Scientist: The target is a helix-turn-helix domain-containing protein from Burkholderia multivorans, and the binder is a small helical protein.
Target sequence: MTDPNHDIVPTLRMFDGVMTGLAADEIERLRKRVAELEADAEAEARLTDEPSLTNPLTPYGMLVRALRIVSGTTLMDMAKALLTTPAKLSAMEFGRAPVTPEFAFDVAAYFDALGVPCTESALRAAARAQGGEKS
Starting binder: SKESKEINKAFEDFLEELEELNEELEKLEKGGDPTDAFKAAKRLEDAFEKLKKESHSPDLKPVADMLKNIISILYKRIEKAIEKREQ

Backbone model:
Amino acid sequence: MTDPNHDIVPTLRMFDGVMTGLAADEIERLRKRVAELEADAEAEARLTDEPSLTNPLTPYGMLVRALRIVSGTTLMDMAKALLTTPAKLSAMEFGRAPVTPEFAFDVAAYFDALGVPCTESALRAAARAQGGEKS
Amino acid sequence: SKESKEINKAFEDFLEELEELNEELEKLEKGGDPTDAFKAAKRLEDAFEKLKKESHSPDLKPVADMLKNIISILYKRIEKAIEKREQ
């Protein structure tokens, strides 16, 4: 993008097209909510994007990240498609939240739509292995 | 656990090589040299074999099978990109 007016104006032109009395109040609420959601998502991505010795990926987390790479998608896009947040997805990937069979089905359907079918069995196996392995 | 630490490093190495192959695939699809994609695919297979050797859990066999399928998907994309140039 080489047009500075395009970078500055597209959101403002949309707001201008909706800017009437009551619409102005609603636009301000939406701007604030979008800014809050973007800040939350960025903060969560920074905290949860890097595995470490004290915060290692689970087998489920590793598999989902591999699937995201091969599908050409991102944590944010996946969260939007599954109607959840990057924070909740990351919690499952690092083992801080459980992965239910119902959610694994939704994840498998998501990757199927992106061209990687038949992932549910592996996703459920990965989730069970992290929960059932106590050594 | 030292076993957990080694498995996690193998996970991270596999993901790094997978991401590198995906980048080389993008270059190949824009007309780049397939040699770099083949080299990246070789490193990915080596990382996968190391991951298999570090993991001894039979419960993870479906995960390993899916990772092998992912590798196969990427090989097919390499072949298709090359075929488009020859046809």
No one has made or tested any of these binders; the structures and the effects on binding are all computed. The first round pairs Leu15→Glu with Ile70→Val. Leu15, on the binder's helix 1, sits against the target's Met62, Arg65 and Ala66; Ile70, on helix 3, meets the target's Ala66, Leu67 and Val70. Compare the double variant with the running best, here the starting binder: which is predicted to bind more tightly?

Colleague: The running best, by a large predicted margin, so it stays. Glu15 forms a salt bridge with the target's Arg65 and reaches Ile69, but Met62 and Ala66 lose their partner. Val70 keeps only the target's Val70, and the whole pose shifts. Probably one salt bridge doesn't repay a charge placed among greasy side chains, though the two mutations aren't separated here.

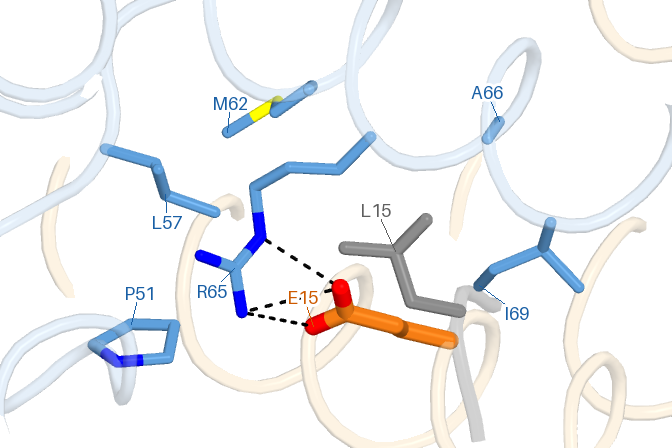
Close-up of Leu15→Glu, old side chain gray, new one orange, and target residues in blue, including Met62, Arg65, Ala66 and Ile69. Dashes in these pictures mark polar contacts in a single prediction; the discussion ignores those that don't recur across predictions.

Scientist: Next, Lys5→Leu with Val63→Ala. Lys5, early in helix 1, lies against the target's Leu53; Val63, on helix 3, against its Ala126. Any predicted binding penalty?

Colleague: Yes, a large one, and neither mutation is kept. Leu5 has only a faint contact with Leu53, and Ala63 has no lasting contact with the target. Alanine is probably too short to fill the space valine leaves, but the pair can't be split.

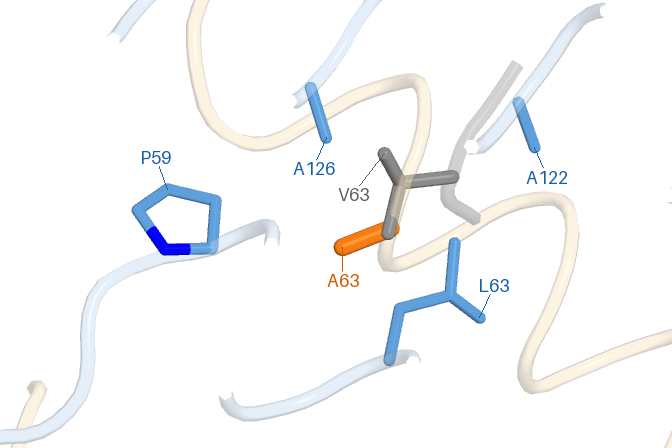
Close-up of Val63→Ala, with the target's Pro59, Leu63, Ala122 and Ala126.

Scientist: Glu12→Met comes alone. Glu12, on helix 1, leans on the target's Pro51. Where is the variant predicted to stand relative to the running best?

Colleague: Level with it, so the running best is unchanged. Met12 touches Pro51 and adds Ser52 and Leu53, while the binder's Leu60 loses the target's Ala129. The extra contact at one end may be offset by the loss at the other.

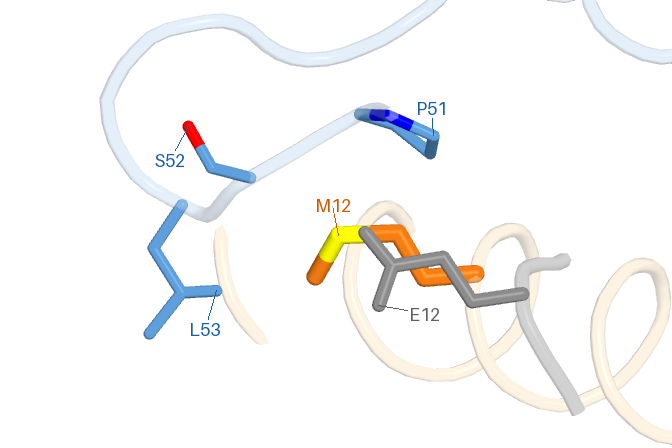
Close-up of Glu12→Met, with the target's Pro51, Ser52 and Leu53.

Scientist: Lys2→Glu reverses a charge near the start of helix 1, where Lys2 has no steady contact with the target. Does it compromise predicted binding?

Colleague: No, predicted binding is intact, with no gain either, and the mutation isn't carried forward. Glu2 doesn't contact the target any more than Lys2 did, which likely explains why even a charge reversal goes unnoticed.

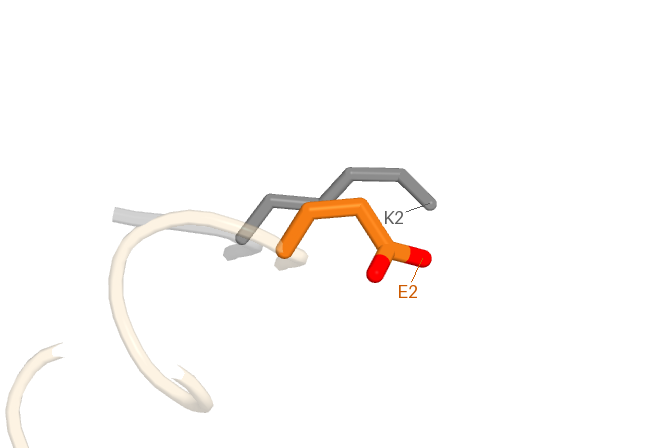
Close-up of Lys2→Glu, with no target residue close enough to be drawn.

Scientist: Now Glu12→Gln with Leu67→Ala. Glu12 is the residue against the target's Pro51; Leu67, on helix 3, covers the target's Met62. Which is predicted to bind more tightly, this variant or the running best?

Colleague: The running best, by a plain margin, so it remains. Gln12 still rests on Pro51, but Ala67 has no steady contact. Leu60 and Pro62 of the binder also lose contacts, with Ala129 and Ala122, while its Leu18 gains Val70. The likelier weak point is the short alanine, which leaves Met62 uncovered.

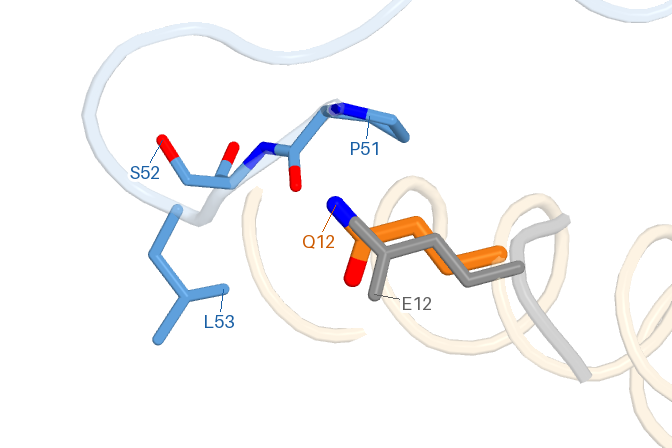
Close-up of Glu12→Gln, with the target's Pro51, Ser52 and Leu53.

Scientist: Lys5→Glu with Met66→Gln. Lys5 touches the target's Leu53, and Met66, on helix 3, touches Leu63, Thr119 and Ala122. Any predicted penalty from this pair?

Colleague: None, and no bonus either; the running best stays. Glu5 loses Leu53, but Gln66 keeps all three of methionine's partners. Glutamine is close to methionine in length, and its polar end is probably tolerable beside Thr119.

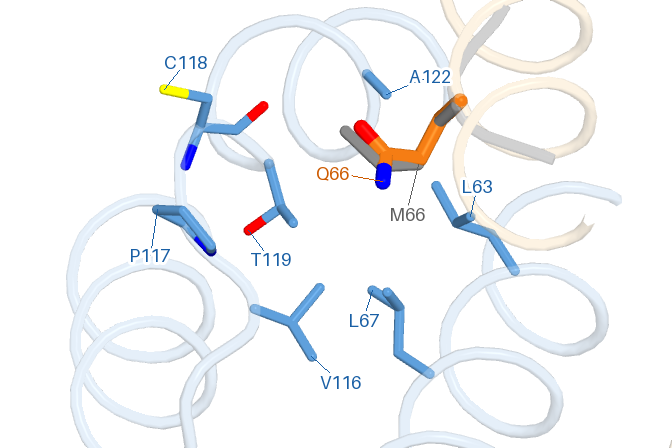
Close-up of Met66→Gln, with target residues including Leu63, Thr119 and Ala122.

Scientist: Leu18→Val with Asp59→Lys. Leu18, on helix 1, sits on the target's Ala66 and Ile69; Asp59, at the start of helix 3, only grazes Ala125. Where does the prediction put this one?

Colleague: Far behind the running best, which is kept. Val18 holds Ile69 but loses Ala66, Lys59 still just grazes Ala125, the pose shifts, and the binder's Glu12 comes away from Pro51. Valine may be too short here, and the lysine may add to the trouble; the round can't say which matters more.

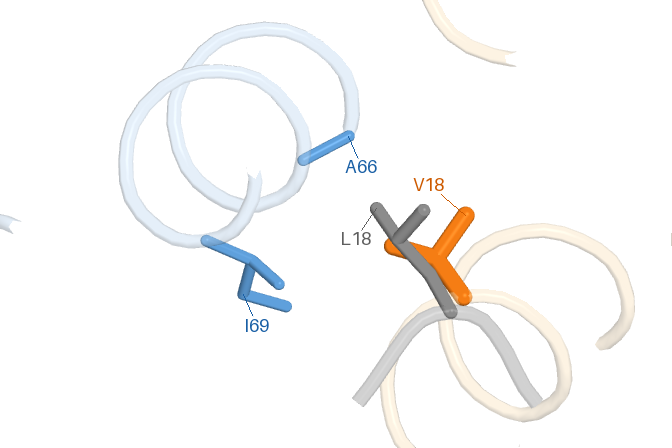
Close-up of Leu18→Val, with the target's Ala66 and Ile69.

Scientist: Leu67→Thr with Arg77→Lys. Leu67 covers the target's Met62, and Arg77, late in helix 3, brushes Val70. Is predicted binding compromised?

Colleague: Yes, badly, and both mutations are dropped. Lys77 gains a hydrogen bond to the backbone of the target's Val70, yet Thr67 has no steady contact. A smaller, more polar side chain is probably a poor cover for Met62.

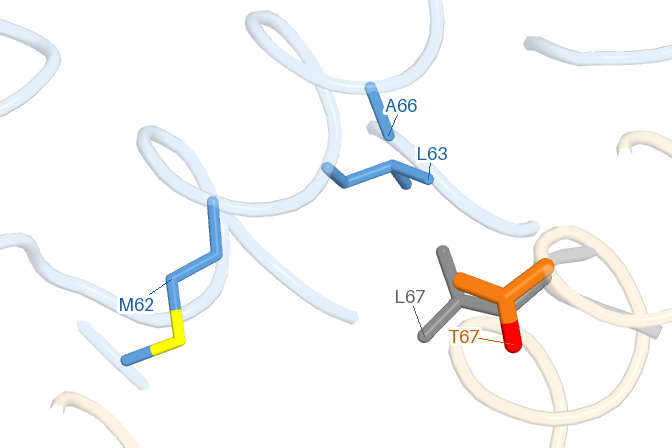
Close-up of Leu67→Thr, with the target's Met62, Leu63 and Ala66.

Scientist: Glu19→Met with Leu74→Met. Glu19, on helix 1, lies along the target's Ile69; Leu74, on helix 3, rests on Val70. Which is predicted to bind more tightly?

Colleague: The double variant, plainly, so it becomes the running best, carrying Met19 and Met74. Met19 stays on Ile69, Met74 has a lighter hold on Val70, and the binder's Asn22 lets go of Ile69. The contact list doesn't explain the gain. One guess is that an uncharged, greasy side chain suits Ile69 better than glutamate does.

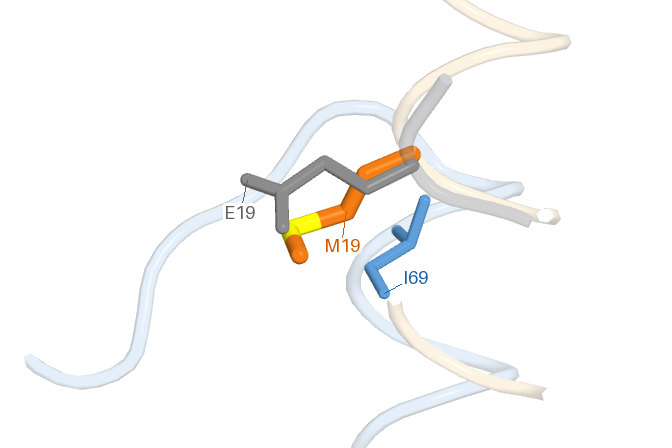
Close-up of Glu19→Met, with the target's Ile69.

Scientist: On that new background, Met66→Ile with Leu67→Ile. Met66 now touches the target's Leu63, Leu67, Thr119 and Ala122, and the binder's Leu67 still covers Met62. Any predicted penalty?

Colleague: A large one; the running best stands. Ile66 keeps Thr119 and Ala122 but loses Leu63 and Leu67, and Ile67 has no steady contact. The binder's Ile73 gains Val116, while Asn8 loses Pro56. Branched isoleucine probably can't reach where the longer or more flexible side chains did.

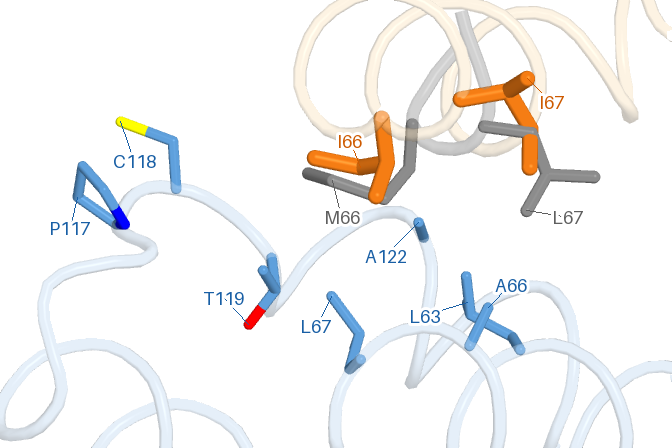
Close-up of Met66→Ile and Leu67→Ile, with target residues including Leu63, Leu67, Thr119 and Ala122.

Scientist: Two large aromatics: Leu18→Tyr with Leu67→Trp. Leu18 sits on the target's Ala66 and Ile69, and the binder's Leu67 on Met62. Where is this variant predicted to stand?

Colleague: Far behind the running best, so neither is adopted. The model can't settle on how this variant docks, so there are no new contacts to read. The added bulk may simply not fit between the helices, but that is a guess.

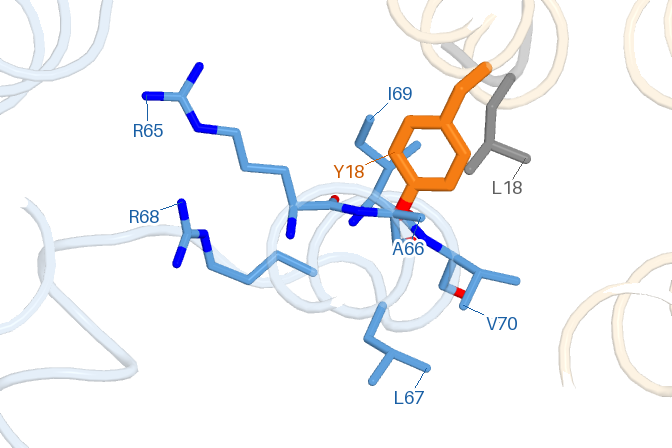
Close-up of Leu18→Tyr, the variant laid onto the earlier design's pose, with target residues including Ala66, Ile69 and Val70.

Scientist: Leu67→Met, alone this time, at the position covering the target's Met62. Does it compromise predicted binding?

Colleague: No, it comes out level, and leucine stays in the running best. Met67 trades Met62 for the target's Leu63. It is still an unbranched, greasy side chain of useful length, which is probably why it is tolerated.

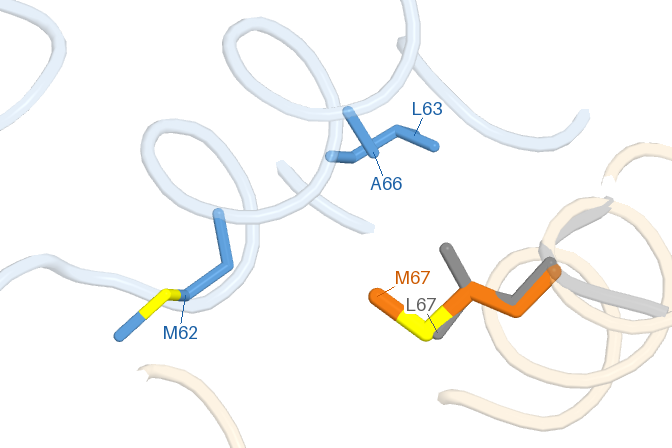
Close-up of Leu67→Met, with the target's Met62, Leu63 and Ala66.

Scientist: Met74→Lys with Arg77→Gln. Met74 makes light contact with the target's Val70; Arg77 now packs against Val70 and hydrogen-bonds to its backbone. Which is predicted to bind better, variant or running best?

Colleague: The running best, by a wide margin, and it is retained. Lys74 does lie against Val70, but Gln77 has no steady contact, the pose shifts, and the binder's Asn8 loses Pro56. Asn22 gains a hydrogen bond to the backbone of Ile69, evidently not enough. Glutamine is shorter than arginine and probably falls short of Val70.

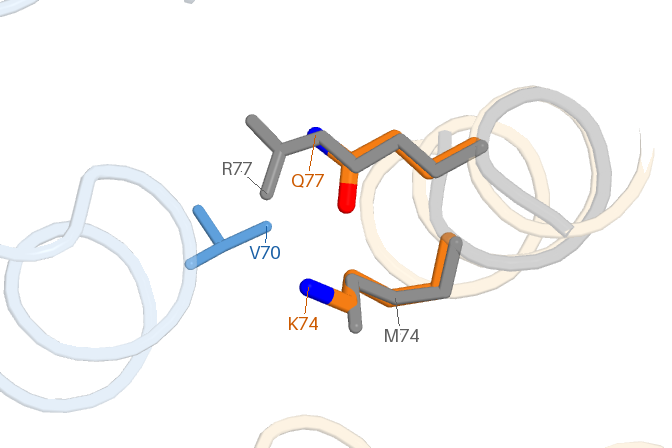
Close-up of Met74→Lys and Arg77→Gln, the old binder laid onto the new pose, with the target's Val70.

Scientist: Asp59→Gly with Arg77→Met. Asp59 grazes the target's Ala125, and Arg77 holds Val70 as before. Any predicted penalty?

Colleague: Yes, a plain one, so the running best carries on. Gly59 grazes Ala125 just as aspartate did, but Met77 has no steady contact. Methionine can't make arginine's hydrogen bond, a likely part of the cost, though glycine may also loosen the helix.

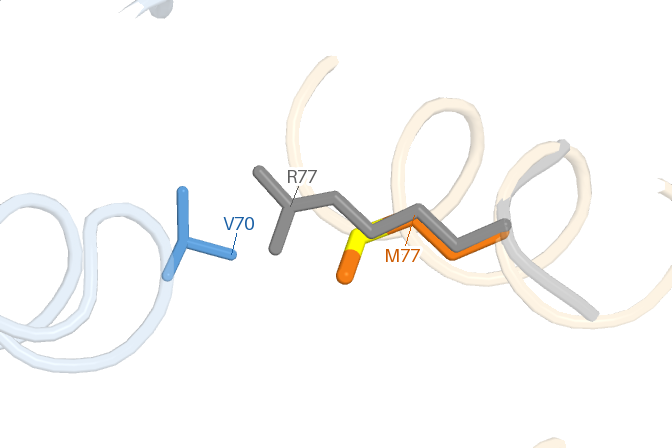
Close-up of Arg77→Met, with the target's Val70.

Scientist: Leu60→Met, alone. Leu60, near the start of helix 3, rests on the target's Pro59. Where does the prediction place it?

Colleague: Level with the running best, which keeps its leucine. Met60 holds Pro59 and adds Met62. Elsewhere the binder gains Ile7 on Met62, Asp59 on Ala129 and a hydrogen bond from Asn22 to the backbone of Ile69, but Val63 loses Ala126. One greasy side chain replaces another, so a small effect is unsurprising.

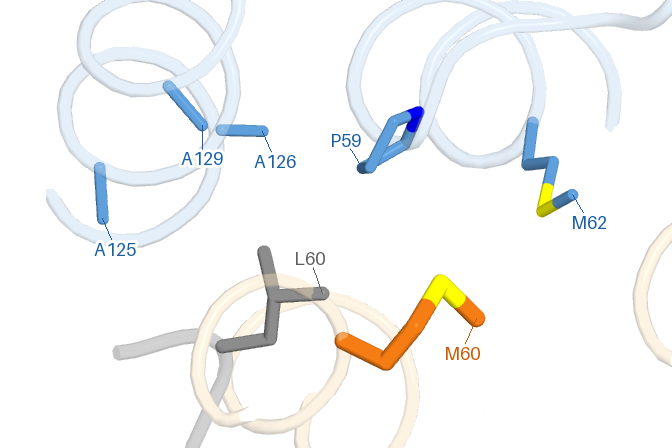
Close-up of Leu60→Met, with target residues including Pro59, Met62, Ala126 and Ala129.

Scientist: Pro62→Glu, also alone. Pro62, on helix 3, touches the target's Ala125. Does this mutation compromise predicted binding?

Colleague: It doesn't; predicted binding plainly improves, and Glu62 joins the running best. It hydrogen-bonds to the target's Ser121 and lies against Ser121, Ala122 and Ala125. The binder's Asp59 now meets Ala125 and Arg128, and Asn22 returns to Ile69, while Met66 loses Leu67. The likeliest reason is that glutamate can hydrogen-bond to Ser121 and proline's side chain can't.

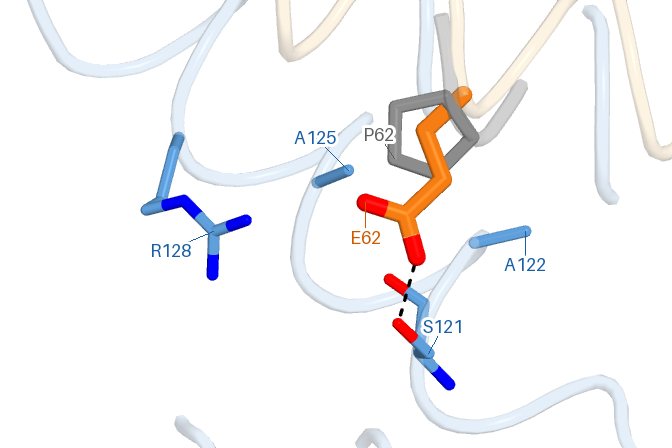
Close-up of Pro62→Glu, with the target's Ser121, Ala122, Ala125 and Arg128.

Scientist: Phe11→Asp with Leu51→Met. Phe11, on helix 1, covers the target's Pro59 and Met62; Leu51, on helix 2, just reaches Met62. Which is predicted to bind more tightly?

Colleague: The running best, plainly, so it stays. Asp11 keeps Met62 but loses Pro59. Met51 and the binder's Phe14 both gain Met62, and Asn22 and Arg77 gain backbone hydrogen bonds, to Ile69 and Val70. Against that, Asp59 loses Ala125 and its salt bridge with Arg128. A small charged side chain is probably a poor stand-in for an aromatic ring on this greasy patch.

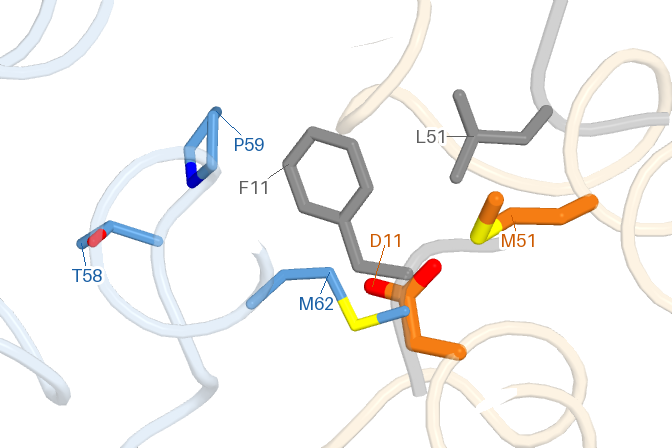
Close-up of Phe11→Asp and Leu51→Met, with the target's Thr58, Pro59 and Met62.

Scientist: Ile70→Val with Ile73→Lys. The binder's Ile70 touches the target's Ala66, Leu67 and Val70; Ile73 touches Val70 and Val116. Any predicted penalty?

Colleague: Yes, a plain one, and neither is kept. Val70 retains only the target's Val70. Lys73 keeps both its partners and adds a hydrogen bond to the backbone of Gly115, but the binder's Leu67 loses Met62. Burying a charge beside two valines may cost more than the new bond returns.

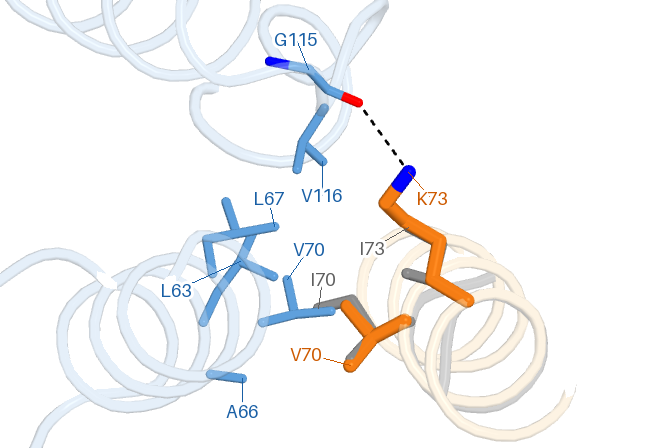
Close-up of Ile70→Val and Ile73→Lys, with target residues including Ala66, Leu67, Val70, Gly115 and Val116.

Scientist: Phe11→Leu with Ile70→Val. Phe11 covers the target's Pro59 and Met62, and Ile70 has the contacts just described. Where is this pair predicted to stand?

Colleague: Level with the running best, which is unchanged. Leu11 keeps both Pro59 and Met62. Val70 again keeps only the target's Val70, Met66 regains Leu67, and Asn8 and Glu12 lose Pro56 and Pro51. Both replacements are still greasy, which probably limits the damage.

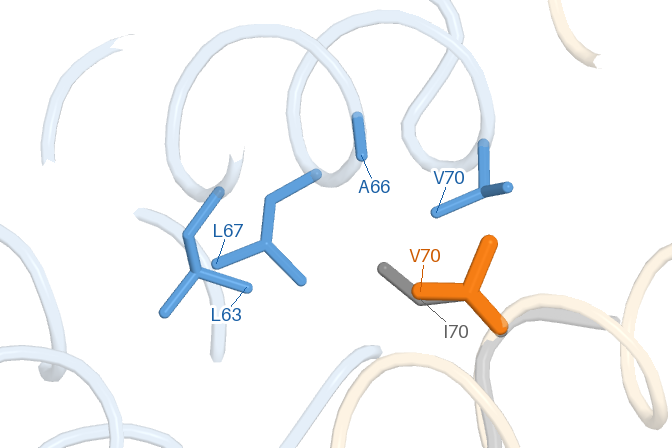
Close-up of Ile70→Val, with the target's Leu63, Ala66, Leu67 and Val70.

Scientist: So which design ends up as the overall best?

Colleague: The one carrying Glu19→Met, Leu74→Met and Pro62→Glu. It is predicted to bind better than the starting binder, and its modelled interface is a confident one.
Final binder: SKESKEINKAFEDFLEELMELNEELEKLEKGGDPTDAFKAAKRLEDAFEKLKKESHSPDLKEVADMLKNIISIMYKRIEKAIEKREQ

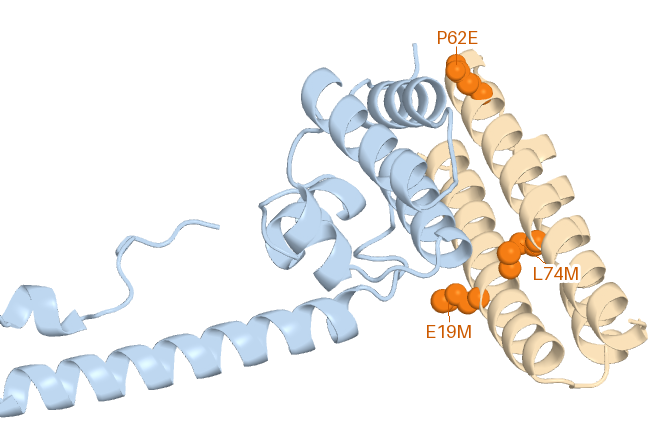
The whole final complex, target pale blue and binder pale orange, with the side chains that differ from the start as orange spheres.

Scientist: What does this target want from a binder?

Colleague: The predictions favor two helices presenting a greasy face to the target's Pro59, Met62, Ala66, Ile69 and Val70. On helix 1, that means leucine at 15 and 18, an aromatic or leucine at 11, and methionine at 19. On helix 3, position 67 wants leucine or methionine: alanine, threonine, isoleucine and tryptophan all sit in losing pairs. Position 60 accepts leucine or methionine, and 70 seems to tolerate valine in one pairing.

Polar groups pay where they find a partner. Glu62 beside Ser121 is the clearest case, since it was changed alone. Arg77, which can reach the backbone of Val70, looks worth keeping, and so does Asp59, near Arg128, though each was only ever replaced alongside something else. Position 66 tolerates glutamine.

What to avoid is charge at 11 or 15, side chains cut short at 63 or 67, and large aromatics at 18 and 67. Most of those warnings come from paired mutations, so they are leads rather than rules. Position 2, which touches nothing, can be spent on other needs.